# Fitting a nanobody to a UPF0175 family protein

A glutamate projects from a helix of the target, a UPF0175 family protein, offering a charged hydrogen-bond acceptor among largely nonpolar neighbours. A loop and another helical stretch make up most of the remaining site.

Target sequence: MSTVTLSIPDETAEALRVAPEAVGDELRILAAMKLFEMGRLSSGKAAALAGIPRTVFLMKLGEYGVDAFDLSLEDLEKEARLGPSDL

Starting nanobody: EVQLVESGGGVVQPGGSLRLSCVASRIDVLFFTMAWYRQTPGNQRDWLATIGIKGGTAYADSVKGRFTVSRDNAKNTVYLQMNSLRPEDTALYYCRDHFSKYWGQGTLVTVSS

Backbone model:
């Protein structure tokens, strides 16, 4: 398990409009979705980064406007070629 | 598809209370950061309150101390308890995933003497 600590300007953190203790979790989820969209992480690894179940992660992608059909098909093919993923 | 249905709005006198409900389908609200917004005619939607995945809450200054956001995972519902209501709180109230682009239909709250 690797730990990363971030220092965020107070005004920037307040602009997220979430409880201060939730800022890290929200940033992890948003970063995970972008890394998945870019093809940098599989859906399983992105969900692990986000700290949420893979099925929840995939539902969030649909809400955030990511093309889940295209990404899902291409990601499954990429996952099969890159090695085992339980996802 | 994901749908969010707001309800519980109505007409109330100043100083009164209402509890708004936001019922979700096809998602488990436990795993989403949920937020309440409101809009008066001719204005942008104003953020009011957020409840995070781990239950942490945040409030706009205009409603802090009067409004409380909560959720009931068994009913897949997010609530906004509004106390000490004022005429300025008259608006169409929306809930949604805080970071989503999508809006529900809203529920109308009218505070009038």

All structures and binding outcomes here come from computation, and none has been measured. Numbering is sequential along each chain and follows no antibody scheme. Each candidate mutates the binder and is compared with the baseline, the best design so far.

## 1. T57M and S100K

Binder Thr57, in CDR2, grazes target Ala19, while Ser100, in CDR3, brushes target Glu63 and Tyr64. The predicted outcome of T57M with S100K is a loss of binding. No reliable pose emerges, so neither mutation can be singled out, and the starting design remains the baseline.

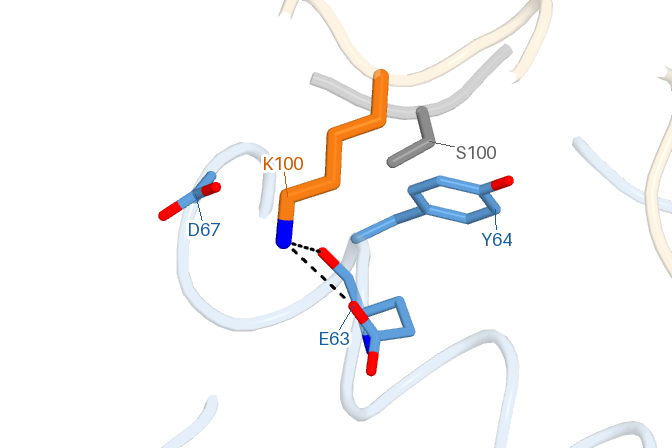
S100K beside target Glu63, Tyr64 and Asp67, with the old side chain gray, the new one orange and target residues blue. Dashes in these pictures mark polar contacts in a single prediction; only those that persist from model to model count as bonds in the text.

## 2. F31W

Binder Phe31, in CDR1, rests against target Val56. With F31W, predicted affinity increases relative to the baseline. Tryptophan covers target Ile52, Pro53 and Val56, and its backbone hydrogen-bonds to target Lys60. The larger ring probably buries more of this nonpolar patch. F31W is carried forward.

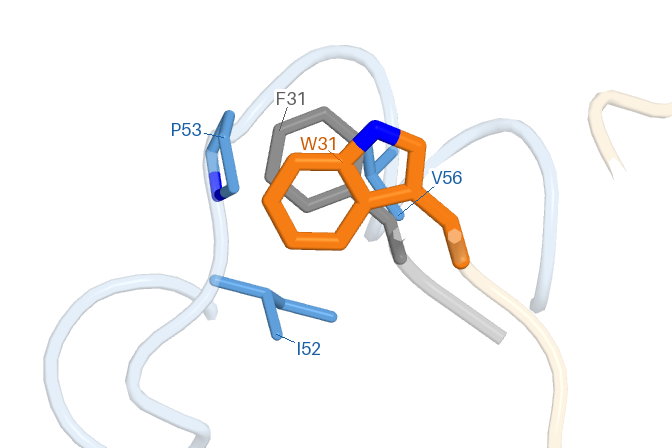
F31W with target Ile52, Pro53 and Val56.

## 3. T50Y

Binder Thr50, in CDR2, hydrogen-bonds to the backbone of target Arg17. T50Y appears strongly detrimental to predicted binding and is dropped. The candidate cannot be placed with confidence. Tyrosine retains a hydroxyl but probably holds it too far out, crowding the target loop.

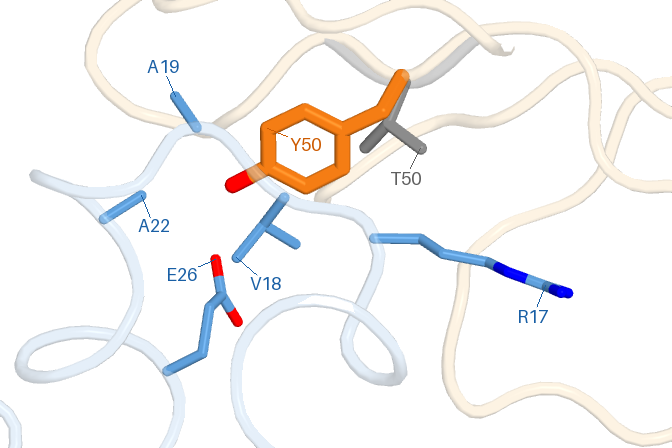
T50Y laid onto the earlier design's pose, with target Arg17, Val18, Ala19, Ala22 and Glu26.

## 4. T33F and T50V

Binder Thr33, in CDR1, hydrogen-bonds to the target's helical glutamate, Glu26, while Thr50 holds the backbone of target Arg17. T33F with T50V is predicted to render the binder far less potent, and the baseline stays. No dependable pose results. Neither new side chain can hydrogen-bond, a plausible cause, although their effects cannot be separated.

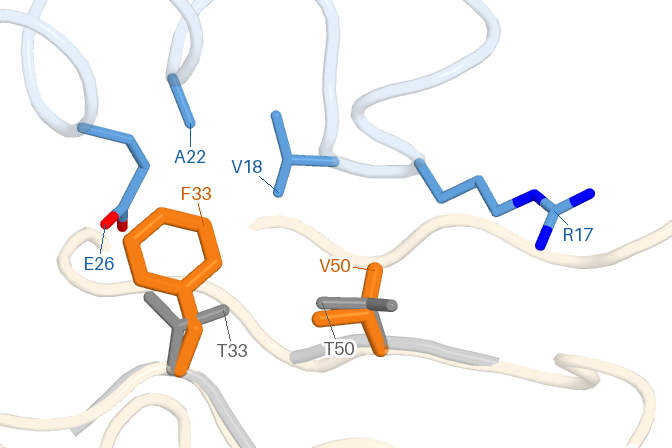
T33F and T50V laid onto the earlier design's pose, with target Arg17, Val18, Ala22 and Glu26.

## 5. T33L

T33L changes only the threonine that bonds to target Glu26. Per the model, it probably lowers affinity, and it is discarded. The binding geometry is uncertain, but leucine would leave the carboxylate facing hydrocarbon in place of a hydroxyl.

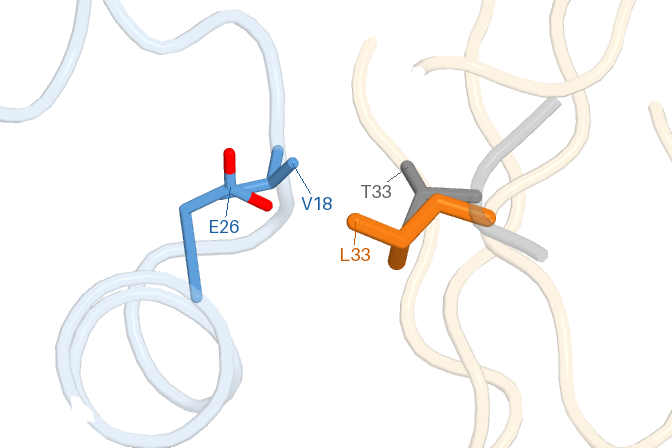
T33L with target Val18 and Glu26.

## 6. F32I

Binder Phe32, in CDR1, lies against target Met59, Lys60 and Tyr64. Under F32I, the interaction is expected to be essentially unaffected, so phenylalanine stays.

Isoleucine only skims target Lys60, and the hydrogen bonds from binder Thr33 to target Glu26 and binder Asp97 to target Tyr64 disappear. New contacts may compensate, including a salt bridge between Asp97 and target Lys60.

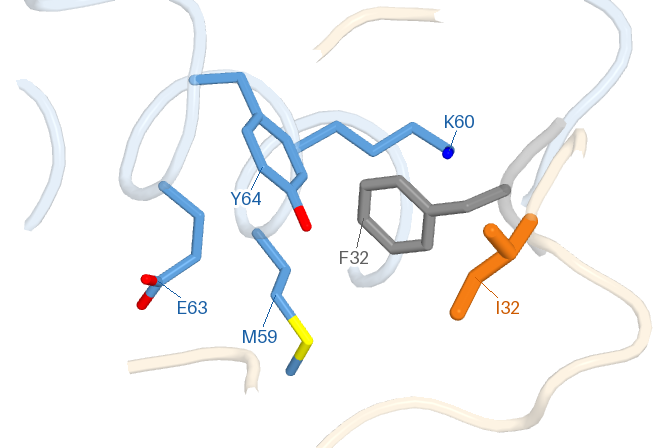
F32I with target Met59, Lys60, Glu63 and Tyr64.

## 7. F99W

Binder Phe99, in CDR3, leans on target Glu26. The computed outcome of F99W for target engagement is an improvement. Tryptophan contacts target Leu16, Glu26, Leu30 and Tyr64 and hydrogen-bonds to Glu26, while binder Thr33 and His98 gain packing. Indole seems suited to this mixed surface, offering a broad nonpolar face and an NH donor. F99W joins the baseline.

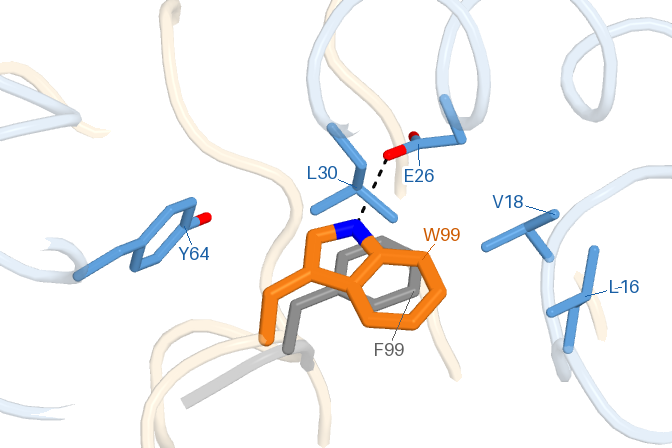
F99W with target Leu16, Val18, Glu26, Leu30 and Tyr64.

## 8. T33Y

Binder Thr33 now both touches and hydrogen-bonds to target Glu26. With T33Y, modelled affinity decreases sharply, and threonine is retained. No convincing pose is found. A hydroxyl alone seems insufficient, probably because the ring carrying it is too bulky.

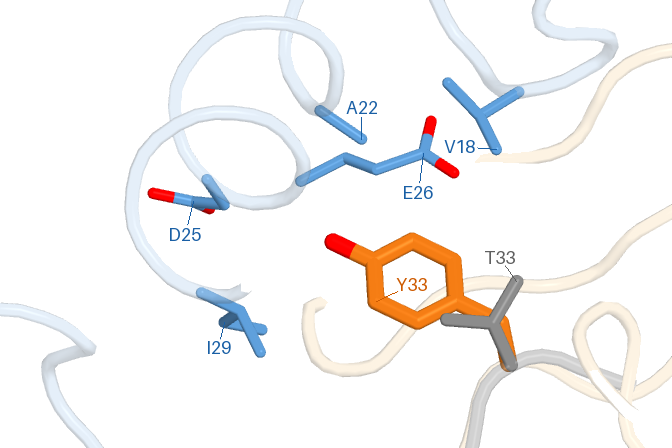
T33Y with target Val18, Ala22, Asp25, Glu26 and Ile29.

## 9. W31Y

Binder Trp31 sits on target Pro53 and Val56. W31Y appears inconsequential for predicted binding, and tryptophan stays. Tyrosine meets target Val56 and Met59 and preserves the backbone bond to target Lys60, suggesting that either large aromatic can cover enough of this patch.

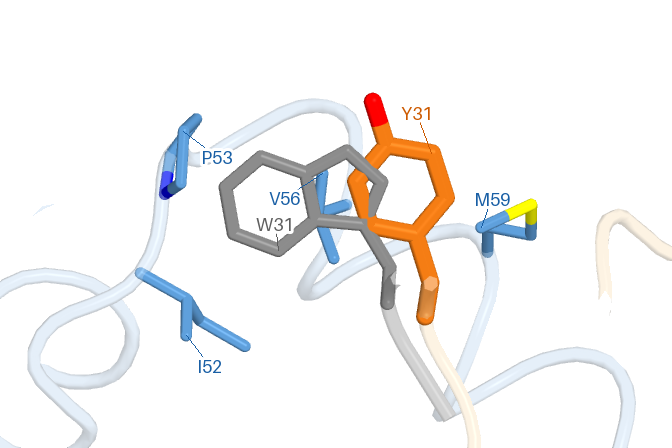
W31Y with target Ile52, Pro53, Val56 and Met59.

## 10. F32M

Binder Phe32 contacts target Met59, Lys60 and Glu63 in this baseline. F32M is predicted to leave the binder about equally potent and is not adopted. Methionine scarcely reaches target Lys60, implying that the ring's wider contacts contribute little.

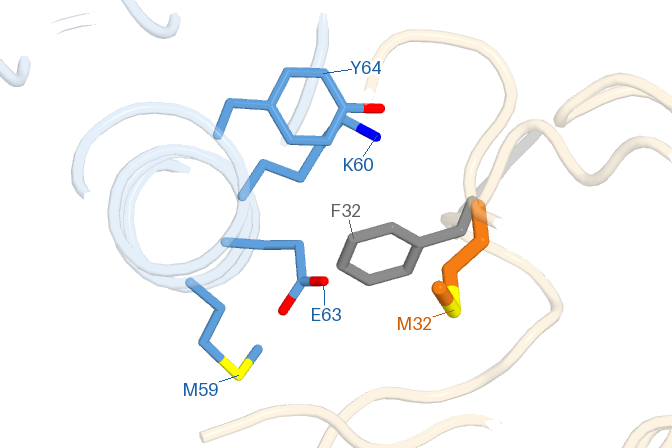
F32M with target Met59, Lys60, Glu63 and Tyr64.

## 11. W31A and T50Y

Binder Trp31 covers target Pro53 and Val56, and Thr50 bonds to the backbone of target Arg17. Per the model, W31A with T50Y probably lowers affinity greatly. The candidate has no trustworthy pose and is dropped. T50Y was already damaging alone, so the cost of removing the indole is unknown.

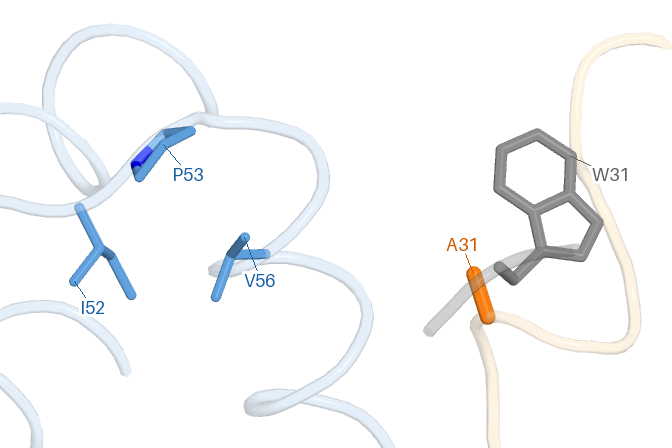
W31A with target Ile52, Pro53 and Val56.

## 12. D97L and H98Y

In CDR3, binder Asp97 hydrogen-bonds to target Tyr64, while His98 touches target Arg17 and bonds to the backbone of target Leu16. Under D97L with H98Y, the interaction is expected to be disfavoured, and neither is kept.

Leucine still touches target Tyr64 but loses the hydrogen bond. Binder Tyr98 retains the Leu16 bond, meets target Val18 and bonds through its backbone to Tyr64. Losing the aspartate's bond may outweigh these gains, but either mutation could be responsible.

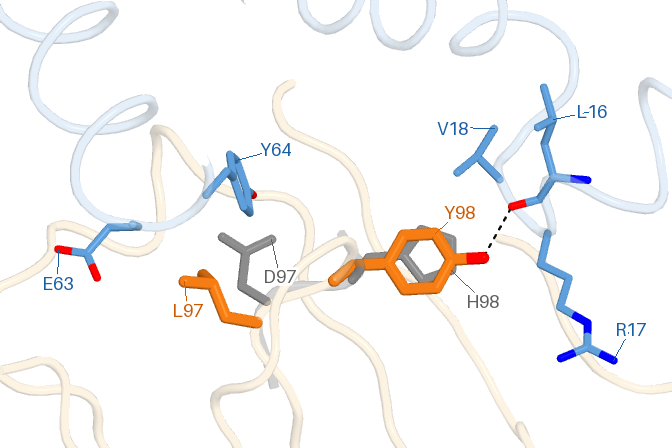
H98Y and D97L with target Leu16, Arg17, Val18, Glu63 and Tyr64.

## 13. T33H and A58F

Binder Thr33 engages target Glu26, and Ala58, in CDR2, abuts target Val18. The predicted outcome of T33H with A58F is a large loss, leaving the baseline unchanged. No pose is well supported. Both side chains grow, so crowding at either position is plausible.

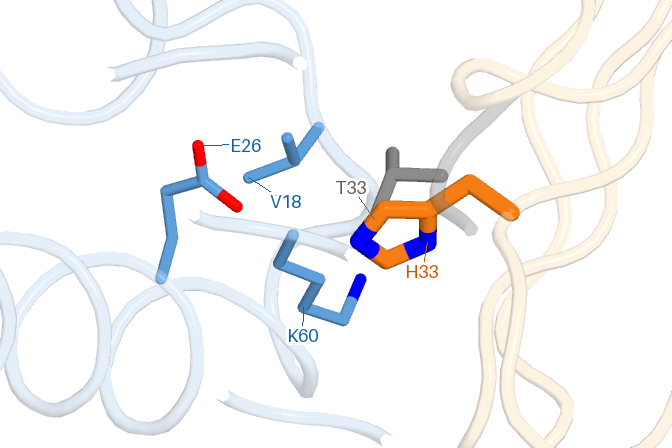
T33H with target Val18, Glu26 and Lys60.

## 14. F32Y and K101P

Binder Phe32 touches target Met59, Lys60 and Glu63, whereas Lys101, in CDR3, has no lasting target contact. With F32Y and K101P, predicted affinity increases, and both are carried forward.

Tyrosine rests on target Lys60, proline makes no steady contact, and binder Asp97 now lies near the like-charged target Glu63. These contacts do not explain the gain. Proline might stiffen CDR3, but neither mutation is tested alone.

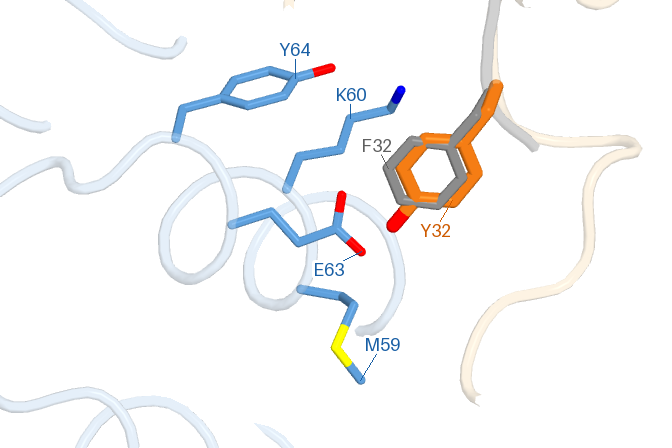
F32Y with target Met59, Lys60, Glu63 and Tyr64.

## 15. D28E and S100G

Binder Asp28, in CDR1, has no consistent target contact, while Ser100 lies against target Tyr64. D28E with S100G appears beneficial to predicted binding, and both enter the baseline.

The new glutamate also lacks a steady partner, and glycine only brushes target Tyr64. Binder Pro101 now settles against that tyrosine, while Trp99 loses its packing with target Glu26. Glycine may let CDR3 reshape, although the credit belongs to the pair.

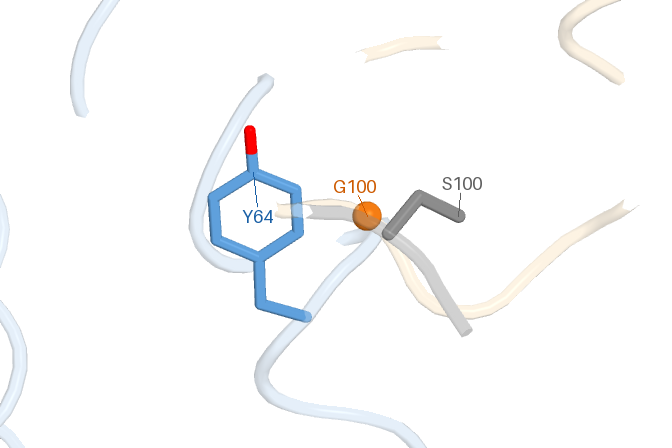
S100G with target Tyr64.

## 16. I53M

Binder Ile53, in CDR2, just reaches target Ile29. I53M is predicted to leave potency about the same, so isoleucine stays. Methionine contacts target Ile29 and Ile52, and binder Trp99 regains its packing with target Glu26. The cost of ordering a flexible side chain may cancel the benefit.

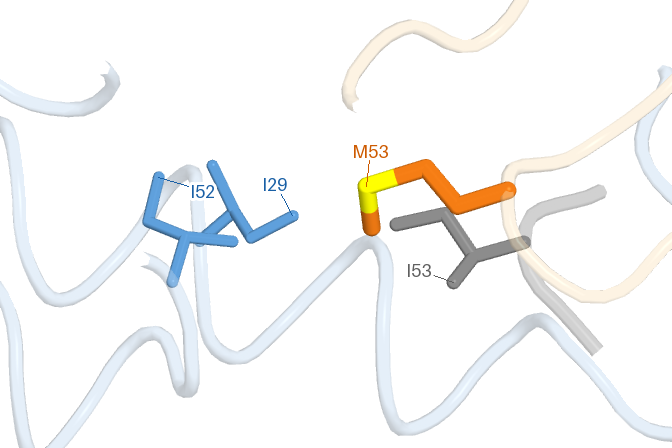
I53M with target Ile29 and Ile52.

## 17. Y102D

Binder Tyr102, in CDR3, lightly touches target Glu63. Per the model, Y102D probably does not alter affinity, and it is not kept. Aspartate lies near target Asp67, but solvent may screen their like charges.

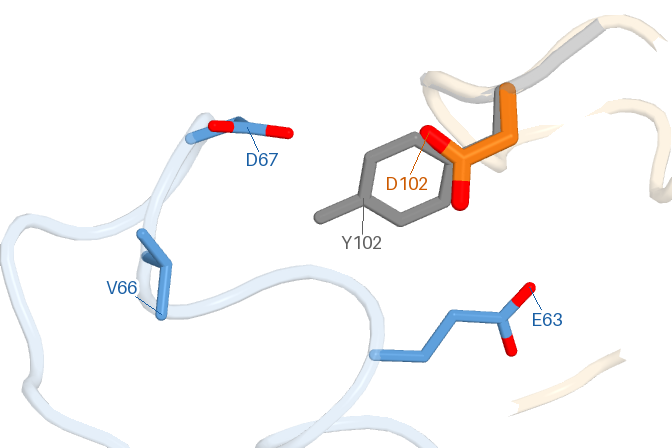
Y102D with target Glu63, Val66 and Asp67.

## 18. T50Q

Binder Thr50 bonds to the backbone of target Arg17 and nestles against target Val18. Under T50Q, the interaction is expected to be strongly disfavoured, so threonine remains. The candidate's placement is unresolved. Glutamine can hydrogen-bond but, like tyrosine, is probably too long here.

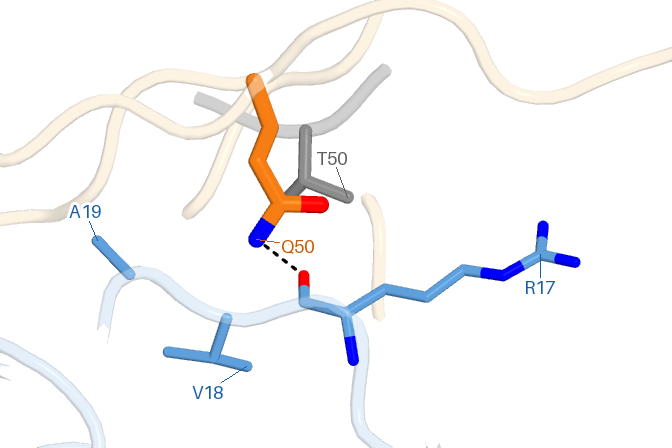
T50Q with target Arg17, Val18 and Ala19.

## 19. Y32Q

Binder Tyr32 rests on target Lys60. The computed outcome of Y32Q is a large loss of engagement, and tyrosine stays. Glutamine hydrogen-bonds to target Glu63, and binder Ile27 and Tyr102 gain contacts, which does not explain the loss. Since isoleucine and methionine were tolerated earlier, the position may need nonpolar bulk.

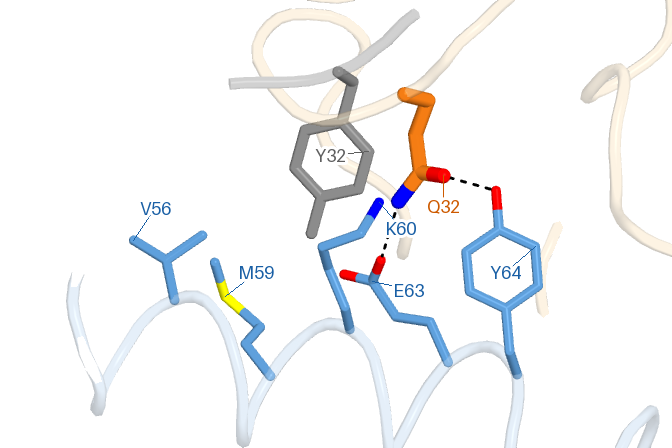
Y32Q with target Val56, Met59, Lys60, Glu63 and Tyr64.

## What this target wants from a binder

The best design carries D28E, F31W, F32Y, F99W, S100G and K101P. It is predicted to bind far better than the starting nanobody, with moderate confidence in the modelled interface.

Final sequence: EVQLVESGGGVVQPGGSLRLSCVASRIEVLWYTMAWYRQTPGNQRDWLATIGIKGGTAYADSVKGRFTVSRDNAKNTVYLQMNSLRPEDTALYYCRDHWGPYWGQGTLVTVSS

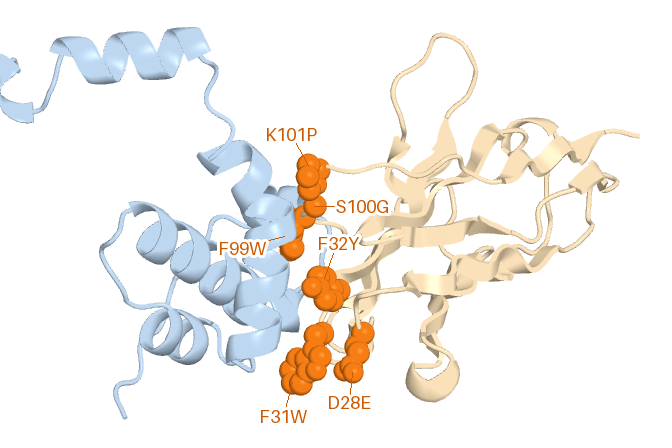
The final complex, with the target pale blue, the binder pale orange and side chains that differ from the start as orange spheres.

The predictions favour large aromatics at two binder positions: tryptophan or tyrosine at 31, over the patch around target Val56, and tryptophan at 99, spanning target Leu16, Leu30 and Tyr64 while bonding to Glu26. They also favour small, hydrogen-bonding threonines at 33 and 50, facing target Glu26 and the Arg17 backbone.

Binder Asp97 and His98 support these with hydrogen bonds, and binder Lys54 forms a salt bridge with target Asp25. Position 32 suits an aromatic or hydrophobic side chain. Gly100 and Pro101 are favoured too, though each arrives with a companion mutation.

The predictions argue against enlarging binder Thr33 or Thr50, placing glutamine at 32, or combining D97L with H98Y. Extra contacts alone do not guarantee higher predicted affinity.